Target, a Roadblock/LAMTOR2 domain-containing protein from unclassified Xanthomonadaceae (possibly a single domain of it): MKTSLTAVDLSHIDRNTCSEAINDLLLNCDGVTAVMLALRDGHSFMERSQTQLDGGKLAAITSSLHALGATALRELRAGVLDHVLVTGSGGKLLIASIPNSDGMLILSVLSSNDARLGMVLGRTMAAAQKIGSSF

Starting design, an 83-residue helical minibinder: SDDEEEDEEAFIDIFNGSKALIRLIKILYNDGDDKKDIASLGKSFLKPFETAYNSVKKNFSKEQQKQIEALIDEIKKMIKALE

This is the structural model for those sequences.
């Protein structure tokens, strides 16, 4: 892999597919309150939210947790990161790698406590696969 | 090879994860969060990255080592200033 540490070429990403996938998650998965595609370095690529959202903060959180999860599994020899789930009293944050993107894009889904985890996880992984298929 | 790809992915995760952590610390500071809480978060995230780096750093080029070490040093300075 030859990724420039200074710049990521985003011009080949199918933005329509990305937009459709994250809109579907936000609008059609009960309990989802925000959806984001983040870059590995903590910048936001694309975001949708029911309410005002600090996209920069969510992107930085998303990328930090994703990198930490991937690093932890590698250190423990537990394979390649599939997703990160953080659960709290007020909601859930689910983070998944976008396949075929060379780790370029990370999908982040914020949901409420009443969201069904299995549904959010299944829909999130399907969205990640749909976006990954556009590469 | 699989070994070369694994080393490259480890580098990318540690390097970009360190950059993302720097960005997170700056955002939380600018939001007015408690300095001790930010410092504690920074330490908690940094420790696994530093541990992973030290365990695999011999697999990286000297230039890659300098790049990661500069980021780790920057994070340490930010944490110290917040304590």
């Amino acid at each position: 892999m030859k990724t420039s540490l200074t710049a990521v070429d985003l011009s080949h990403i199918d933005r329509n597919t990305c937009s459709e996938a994250i809109n579907d998650l936000l609008l059609n998965c009960d309990g989802v309150t925000a959806v984001m595609l983040a870059l590995r370095d903590g910048h936001s690529f694309m975001e949708r939210s029911q309410t005002q959202l600090d996209g920069g903060k969510l992107a930085a959180i998303t990328s930090s947790l994703h990198a930490l999860g991937a690093t932890a599994l590698r250190e423990l020899r537990a394979g390649v990161l599939d997703h990160v789930l953080v659960t709290g009293s007020g909601g859930k944050l689910l983070i998944a790698s976008i396949p075929n993107s060379d780790g370029m894009l990370i999908l982040s889904v914020l949901s409420s406590n009443d969201a069904r985890l299995g549904m959010v996880l299944g829909r999130t992984m399907a969205a990640a696969q749909k976006i990954g298929s556009s590469f | 090879s699989d070994d070369e790809e694994e080393d490259e992915e480890a580098f990318i995760d540690i390097f970009n994860g360190s950059k993302a952590l720097i960005r997170l610390i700056k955002i939380l500071y600018n939001d007015g969060d408690d300095k001790k809480d930010i410092a504690s978060l920074g330490k908690s995230f940094l420790k696994p990255f530093e541990t992973a780096y030290n365990s695999v750093k011999k697999n990286f080029s000297k230039e890659q080592q300098k790049q990661i070490e500069a980021l780790i040093d920057e994070i340490k300075k930010m944490i110290k200033a917040l304590e």

The site is a helical stretch of the target from Gly56 to Glu75, together with loop residues that include Leu5 and Arg40 through His43. The binder's first helix runs past the target's Arg40, Arg74, Ala60, Ile61 and Lys57, while its second covers Ser64, Leu65 and Leu68 and reaches Glu75. All structures and binding effects here are computed predictions, not experimental findings. Each variant is made from the best design so far, called the reference, and compared with it.

The first variant is Ala10Leu, at a first-helix position that rests against the target's Arg74. The change appears to impair predicted binding, and the starting design remains the reference. No reliable bound arrangement emerges, so there are no new contacts to inspect. The space beside Arg74 may be too tight for leucine.

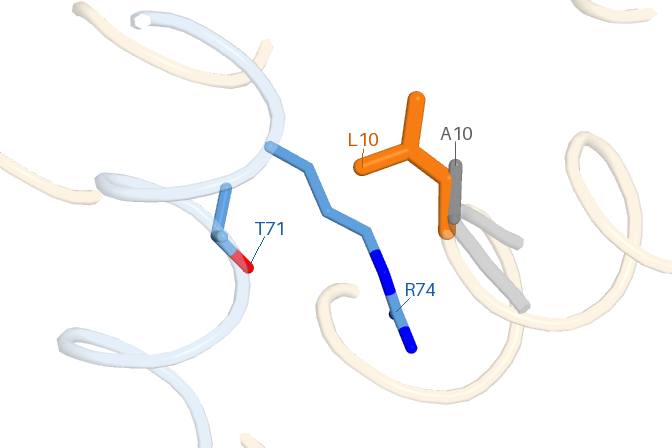
Ala10Leu near the target's Thr71 and Arg74, with the old side chain gray, the new one orange and target residues blue, as in all the close-ups. Throughout, dashed lines are the polar contacts of just the one model drawn; the text follows the consensus of the predictions, so the two can differ.

Asn16Tyr replaces a first-helix residue that lies against the target's Arg40. Checked in silico, it looks like an upgrade and becomes the reference. The tyrosine keeps Arg40 and also reaches the target's Asp41 and Met104, so the broad ring probably covers loop surface that asparagine leaves open. Elsewhere, binder Leu28 meets target Lys57, while binder Glu9 loses its salt bridge to Arg40 and Ala20 its backbone hydrogen bond to target Ser64.

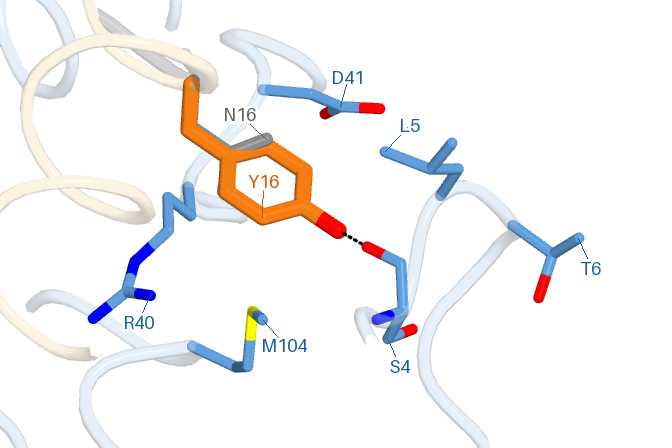
Asn16Tyr with the target's Leu5, Arg40, Asp41 and Met104.

Ala10Ser, Arg23Lys and Val56Met come together. Ala10 adjoins the target's Arg74, Arg23 hydrogen-bonds to the target's His43 and Gly42 backbone, and second-helix Val56 grazes the target's Glu75. With these applied, binding is predicted to be reduced, and the reference stands. The model cannot place this binder with confidence. Lysine keeps arginine's charge but lacks its flat, hydrogen-bonding guanidinium group, a plausible cost, though the other changes could equally be responsible.

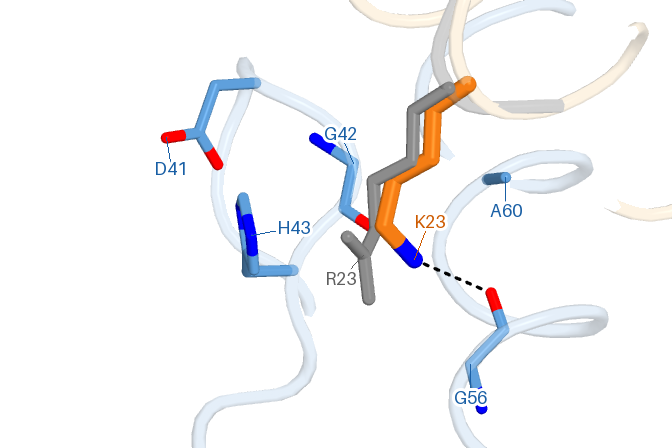
Arg23Lys with the target's Gly42, His43 and Ala60.

Ala20Arg alters a residue in the middle of the first helix that sits against the target's Ser63. It appears to impair modelled binding severely and is dropped. No dependable complex is predicted. The likely reason is that the helices approach closely here, leaving room for a methyl group but not a long, charged side chain.

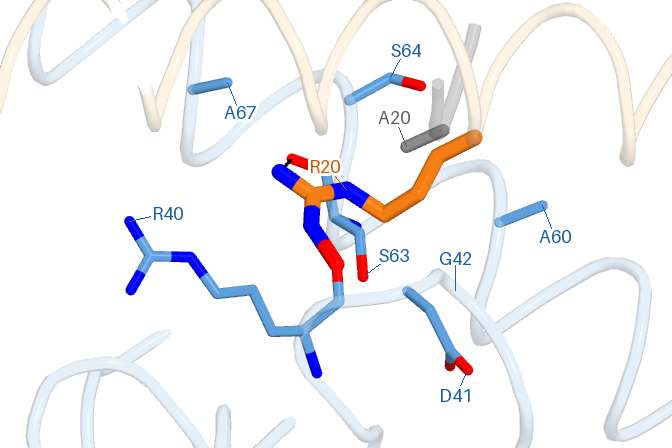
Ala20Arg among the target's Asp41, Ala60, Ser63 and Ser64.

Val56Asn is tried alone, at the position that only brushes the target's Glu75. In silico it looks like a wash, so the reference keeps valine. The asparagine hydrogen-bonds to Glu75, but binder Ser55 loses its own bond to that residue. One interaction seems simply to replace the other.

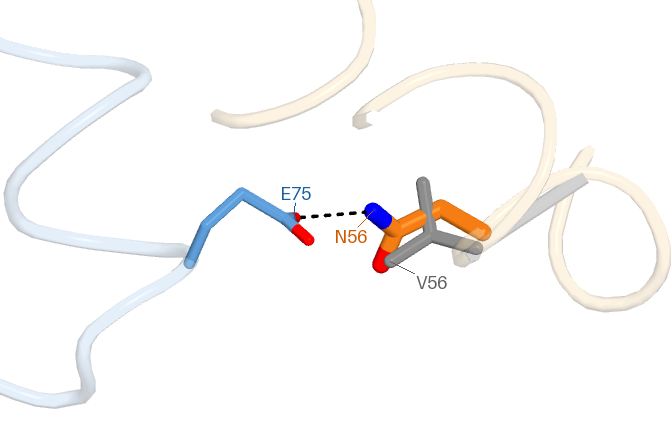
Val56Asn beside the target's Glu75.

Glu6Lys reverses a charge near the binder's N-terminus, in marginal contact with the target's Arg74. With it applied, predicted binding is roughly maintained, and the reference is unchanged. The lysine is just as distant, and binder Phe11 picks up the target's Leu5. Position 6 is probably too peripheral for its charge to matter much.

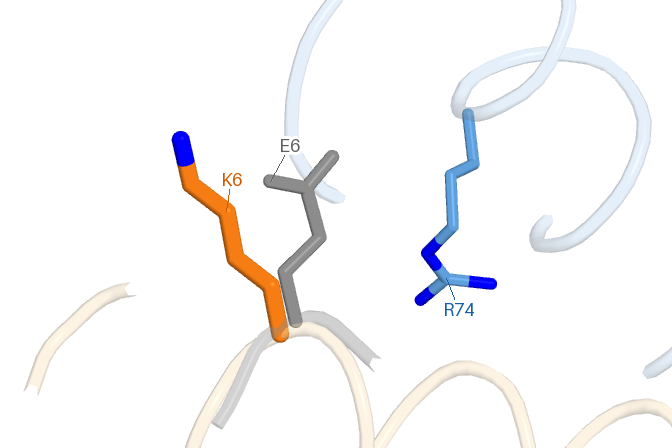
Glu6Lys near the target's Arg74.

Ala20Ser is paired with Phe45Ile. The alanine faces the target's Ser63, and the second-helix phenylalanine covers the target's Ser64 and Leu65. The pair appears to weaken computed binding and is not kept. The binder's position becomes uncertain. Serine may put a hydroxyl in a cramped spot, or isoleucine may cover less than the ring does; this variant cannot separate the two.

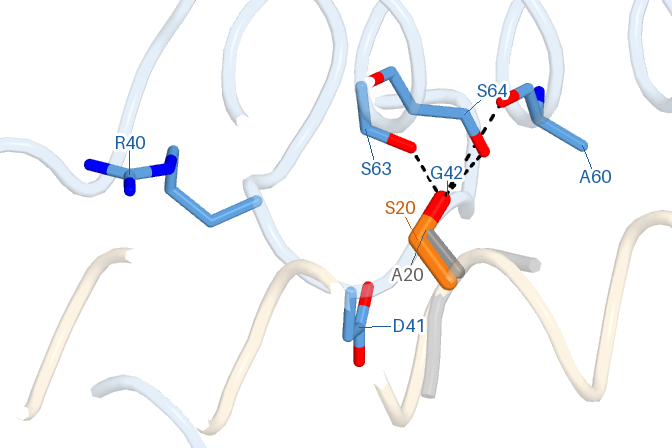
Ala20Ser with the target's Asp41, Ala60, Ser63 and Ser64.

Tyr16Asp exchanges the ring lying against the target's Arg40, Asp41 and Met104 for a short acid. The computed result looks like a downgrade, and tyrosine stays. There is no trustworthy structure to examine. Aspartate could in principle pair with Arg40, but it gives up the ring's surface and brings negative charge near Asp41. Since asparagine also trails tyrosine, coverage is probably what this position needs.

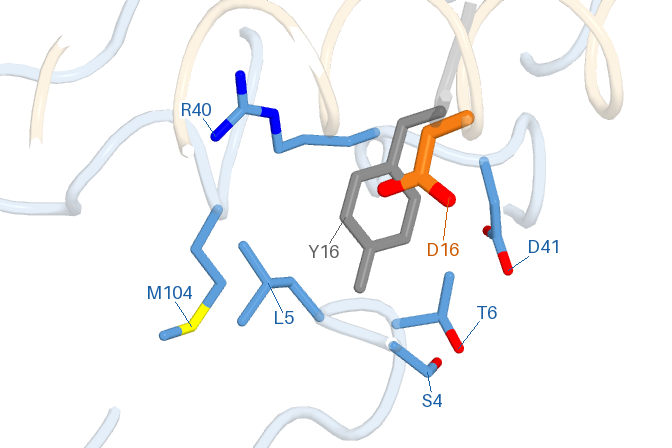
Tyr16Asp with the target's Leu5, Arg40, Asp41 and Met104.

Ala52Arg lengthens a second-helix residue that touches the target's Glu75. With this change, binding is expected to stay about the same, and the reference holds. The arginine hydrogen-bonds to the target's Thr71 and lies along Arg74 and Glu75, putting two positive charges close together. Binder Ala10 and Asp13 both lose Arg74, and smaller contacts shift elsewhere. The gains and losses seem to cancel.

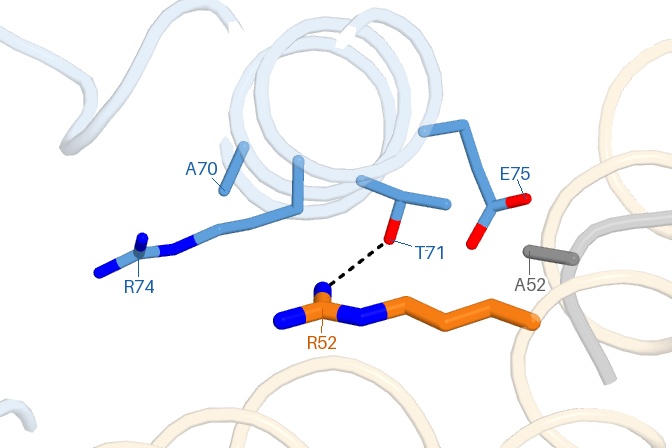
Ala52Arg with the target's Thr71, Arg74 and Glu75.

The next variant combines Asp13Glu, Ala52Arg and Gln67Leu. Asp13 forms a salt bridge with the target's Arg74, Ala52 touches the target's Glu75, and Gln67, on the binder's third helix, meets the target's Leu5. The set appears to impair predicted binding and is discarded. The model finds no convincing way to dock it. Because Ala52Arg alone is about neutral, suspicion falls on the other two changes, or on a conflict between the changes at 13 and 52, which both lie near Arg74.

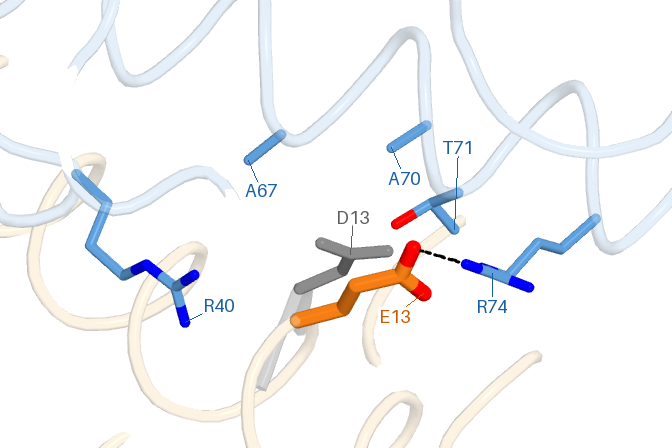
Asp13Glu with the target's Arg40, Thr71 and Arg74.

Phe45Trp comes with Thr51Asp, both on the second helix. Phe45 lies over the target's Ser64 and Leu65, whereas Thr51 has no lasting contact with the target. Checked in silico, the pair looks like an upgrade, and both enter the reference. The tryptophan extends to the target's Leu68, Asp51 stays clear of the interface, and binder Phe11 gains the target's Leu5. A larger ring on this leucine patch is the natural explanation, although neither change is tested alone.

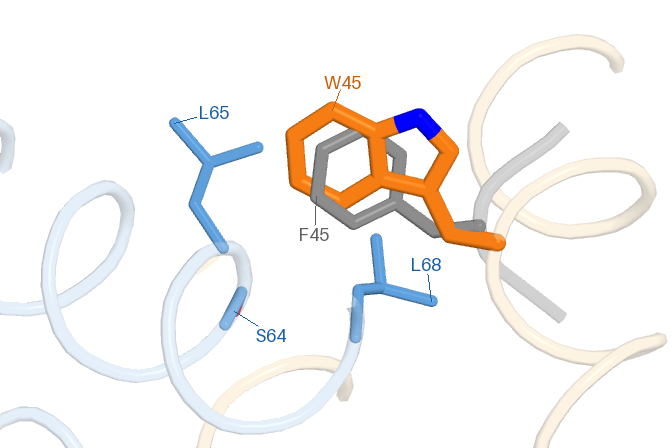
Phe45Trp over the target's Ser64, Leu65 and Leu68.

Asp13Arg reverses the charge of a residue that, in the current reference, forms salt bridges with the target's Arg40 and Arg74. With it applied, predicted binding is greatly reduced, and aspartate is retained. The new arginine lies against the target's Ala70 and Arg74, the bridges are gone, and binder Ala10 loses Arg74 too. Replacing attraction with repulsion in this basic part of the site very likely explains the drop.

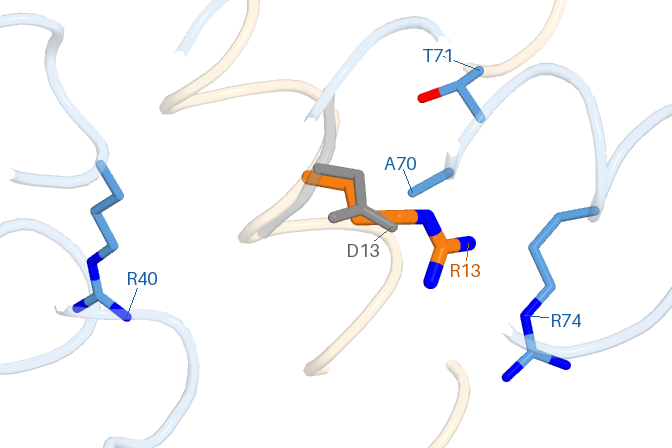
Asp13Arg with the target's Arg40, Ala70 and Arg74.

Leu24Val shortens a first-helix side chain that sits on the target's Ala60 and Ile61. It appears to impair modelled binding, so leucine stays. Valine touches the same residues, and the contacts alone do not account for the result. It may fill the space less fully, and it is generally less comfortable in a helix.

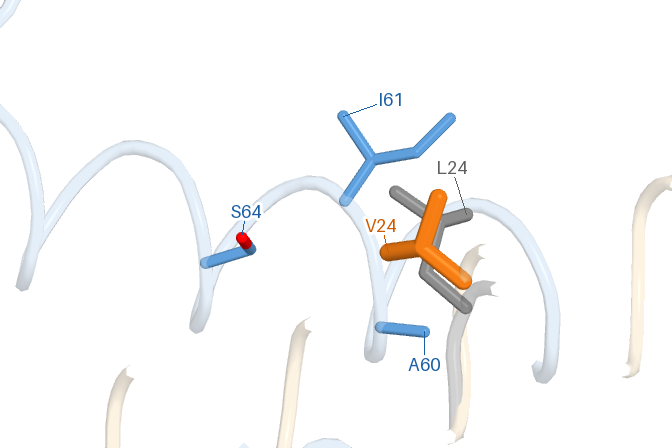
Leu24Val against the target's Ala60, Ile61 and Ser64.

Ile12Lys puts a charge at a first-helix position in contact with the target's Leu5 and Arg40. In silico it looks like an upgrade and is carried forward. The lysine lies along the target's Arg40 and Met104, despite sharing the arginine's charge. Binder Glu9 regains its salt bridge to Arg40, and binder Lys19 meets the target's Asp41. The benefit may come from these neighbouring adjustments, or from the acidic Asp102 nearby on the target.

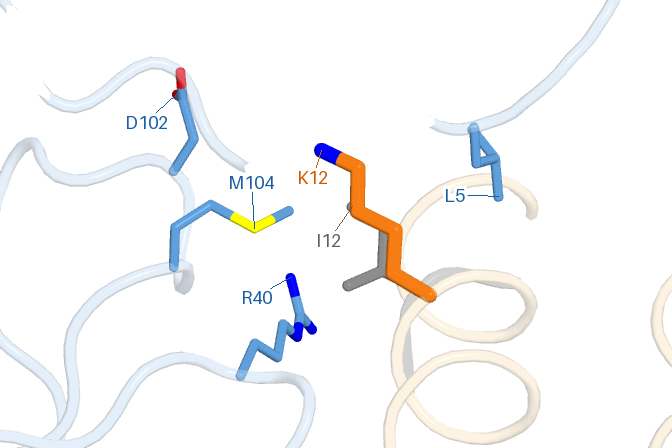
Ile12Lys with the target's Leu5, Arg40, Asp102 and Met104.

Leu46Phe, Ser55Asn and Val56Asn all fall on the second helix. In this reference, Ser55 just skims the target's Glu75, and the other two have no persistent target contact. With the three applied, binding is predicted to be enhanced, and all join the reference. Both asparagines hydrogen-bond to Glu75, Phe46 remains off the interface, and Trp45 loses the target's Leu68. Val56Asn alone was neutral in an earlier reference, so engaging Glu75 from both positions may be what counts, though Phe46 could contribute indirectly.

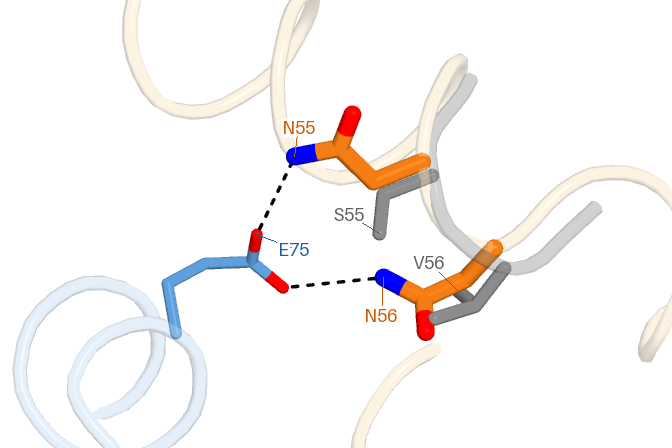
Ser55Asn and Val56Asn beside the target's Glu75.

Leu24Tyr and Leu28Phe put rings on successive turns of the first helix, where Leu24 meets the target's Ala60 and Ile61 and Leu28 meets the target's Lys57. The pair appears to impair predicted binding heavily and is set aside. Tyr24 keeps Ile61 but loses Ala60, and Phe28 touches Lys57 and Ile61. Binder Asp31 and Asp33 add interactions with Lys57 and Trp45 recovers target Leu68, but binder Lys12 loses a salt bridge to target Asp102 that the reference now has. The extra bulk may shift the whole helix, though neither ring can be singled out.

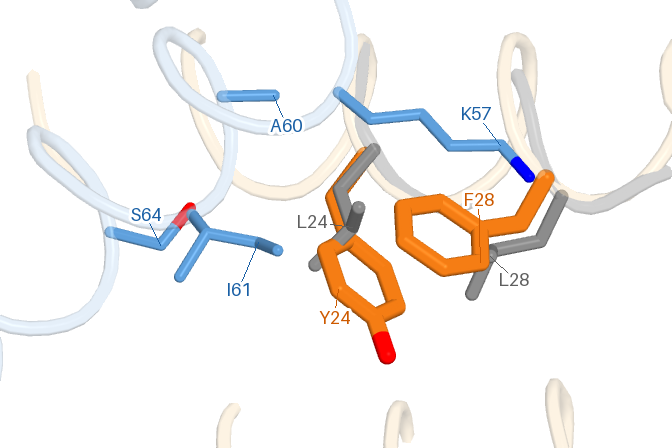
Leu24Tyr and Leu28Phe with the target's Lys57, Ala60 and Ile61.

Ala52Ile places a branched side chain where alanine touches the target's Glu75. Checked in silico, it looks like a major downgrade, and alanine stays. Isoleucine contacts the target's Thr71 and Glu75 and binder Leu21 gains a backbone hydrogen bond to target Ser64, but binder Asn55 loses its bond to Glu75. Size alone is an unlikely cause, since arginine was tolerated in an earlier reference. Rigid, nonpolar bulk close to the backbone may crowd Glu75 where a flexible chain can bend away.

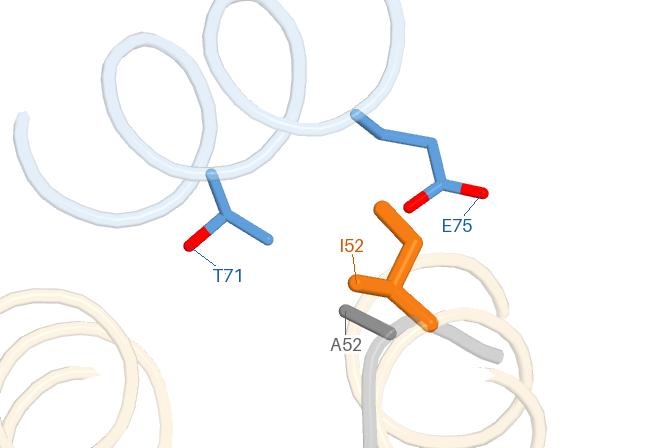
Ala52Ile with the target's Thr71 and Glu75.

The best design overall carries Ile12Lys, Asn16Tyr, Phe45Trp, Leu46Phe, Thr51Asp, Ser55Asn and Val56Asn. It is predicted to bind far better than the starting design, with a confidently modelled interface.

Final design: SDDEEEDEEAFKDIFYGSKALIRLIKILYNDGDDKKDIASLGKSWFKPFEDAYNNNKKNFSKEQQKQIEALIDEIKKMIKALE

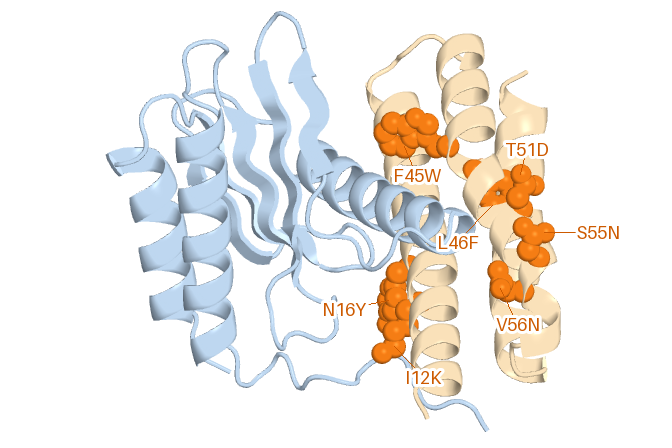
The final complex, with the target pale blue, the binder pale orange and side chains that differ from the start shown as orange spheres.

On the first helix, the predictions favor an acid at binder position 13, between the target's Arg40 and Arg74, and tyrosine at 16 to cover the target's Leu5, Arg40, Asp41 and Met104. Lysine is preferred to isoleucine at 12, where it ultimately pairs with the target's Asp102. Positions 10 and 20 do best as alanine, and 24 as leucine on the target's Ala60 and Ile61. Binder Arg23, bonded to target His43, and binder Asp31, paired with target Lys57, complete this side, though neither is tested alone.

On the second helix, the favored design covers the target's Ser64 to Thr71 with Trp45, Pro48 and Phe49, keeps alanine at 52, and offers hydrogen-bond donors to the target's Glu75 from both 55 and 56. The support for the substitutions at 45, 55 and 56 comes from combined changes.

The predictions argue most strongly against arginine at binder positions 13 or 20, isoleucine at 52, and aromatic rings at 24 and 28 together. They also disfavor leucine at 10, a short polar residue at 16 and valine at 24. An added contact is not enough in itself, and seems to help most when the surrounding salt bridges and hydrogen bonds largely survive it.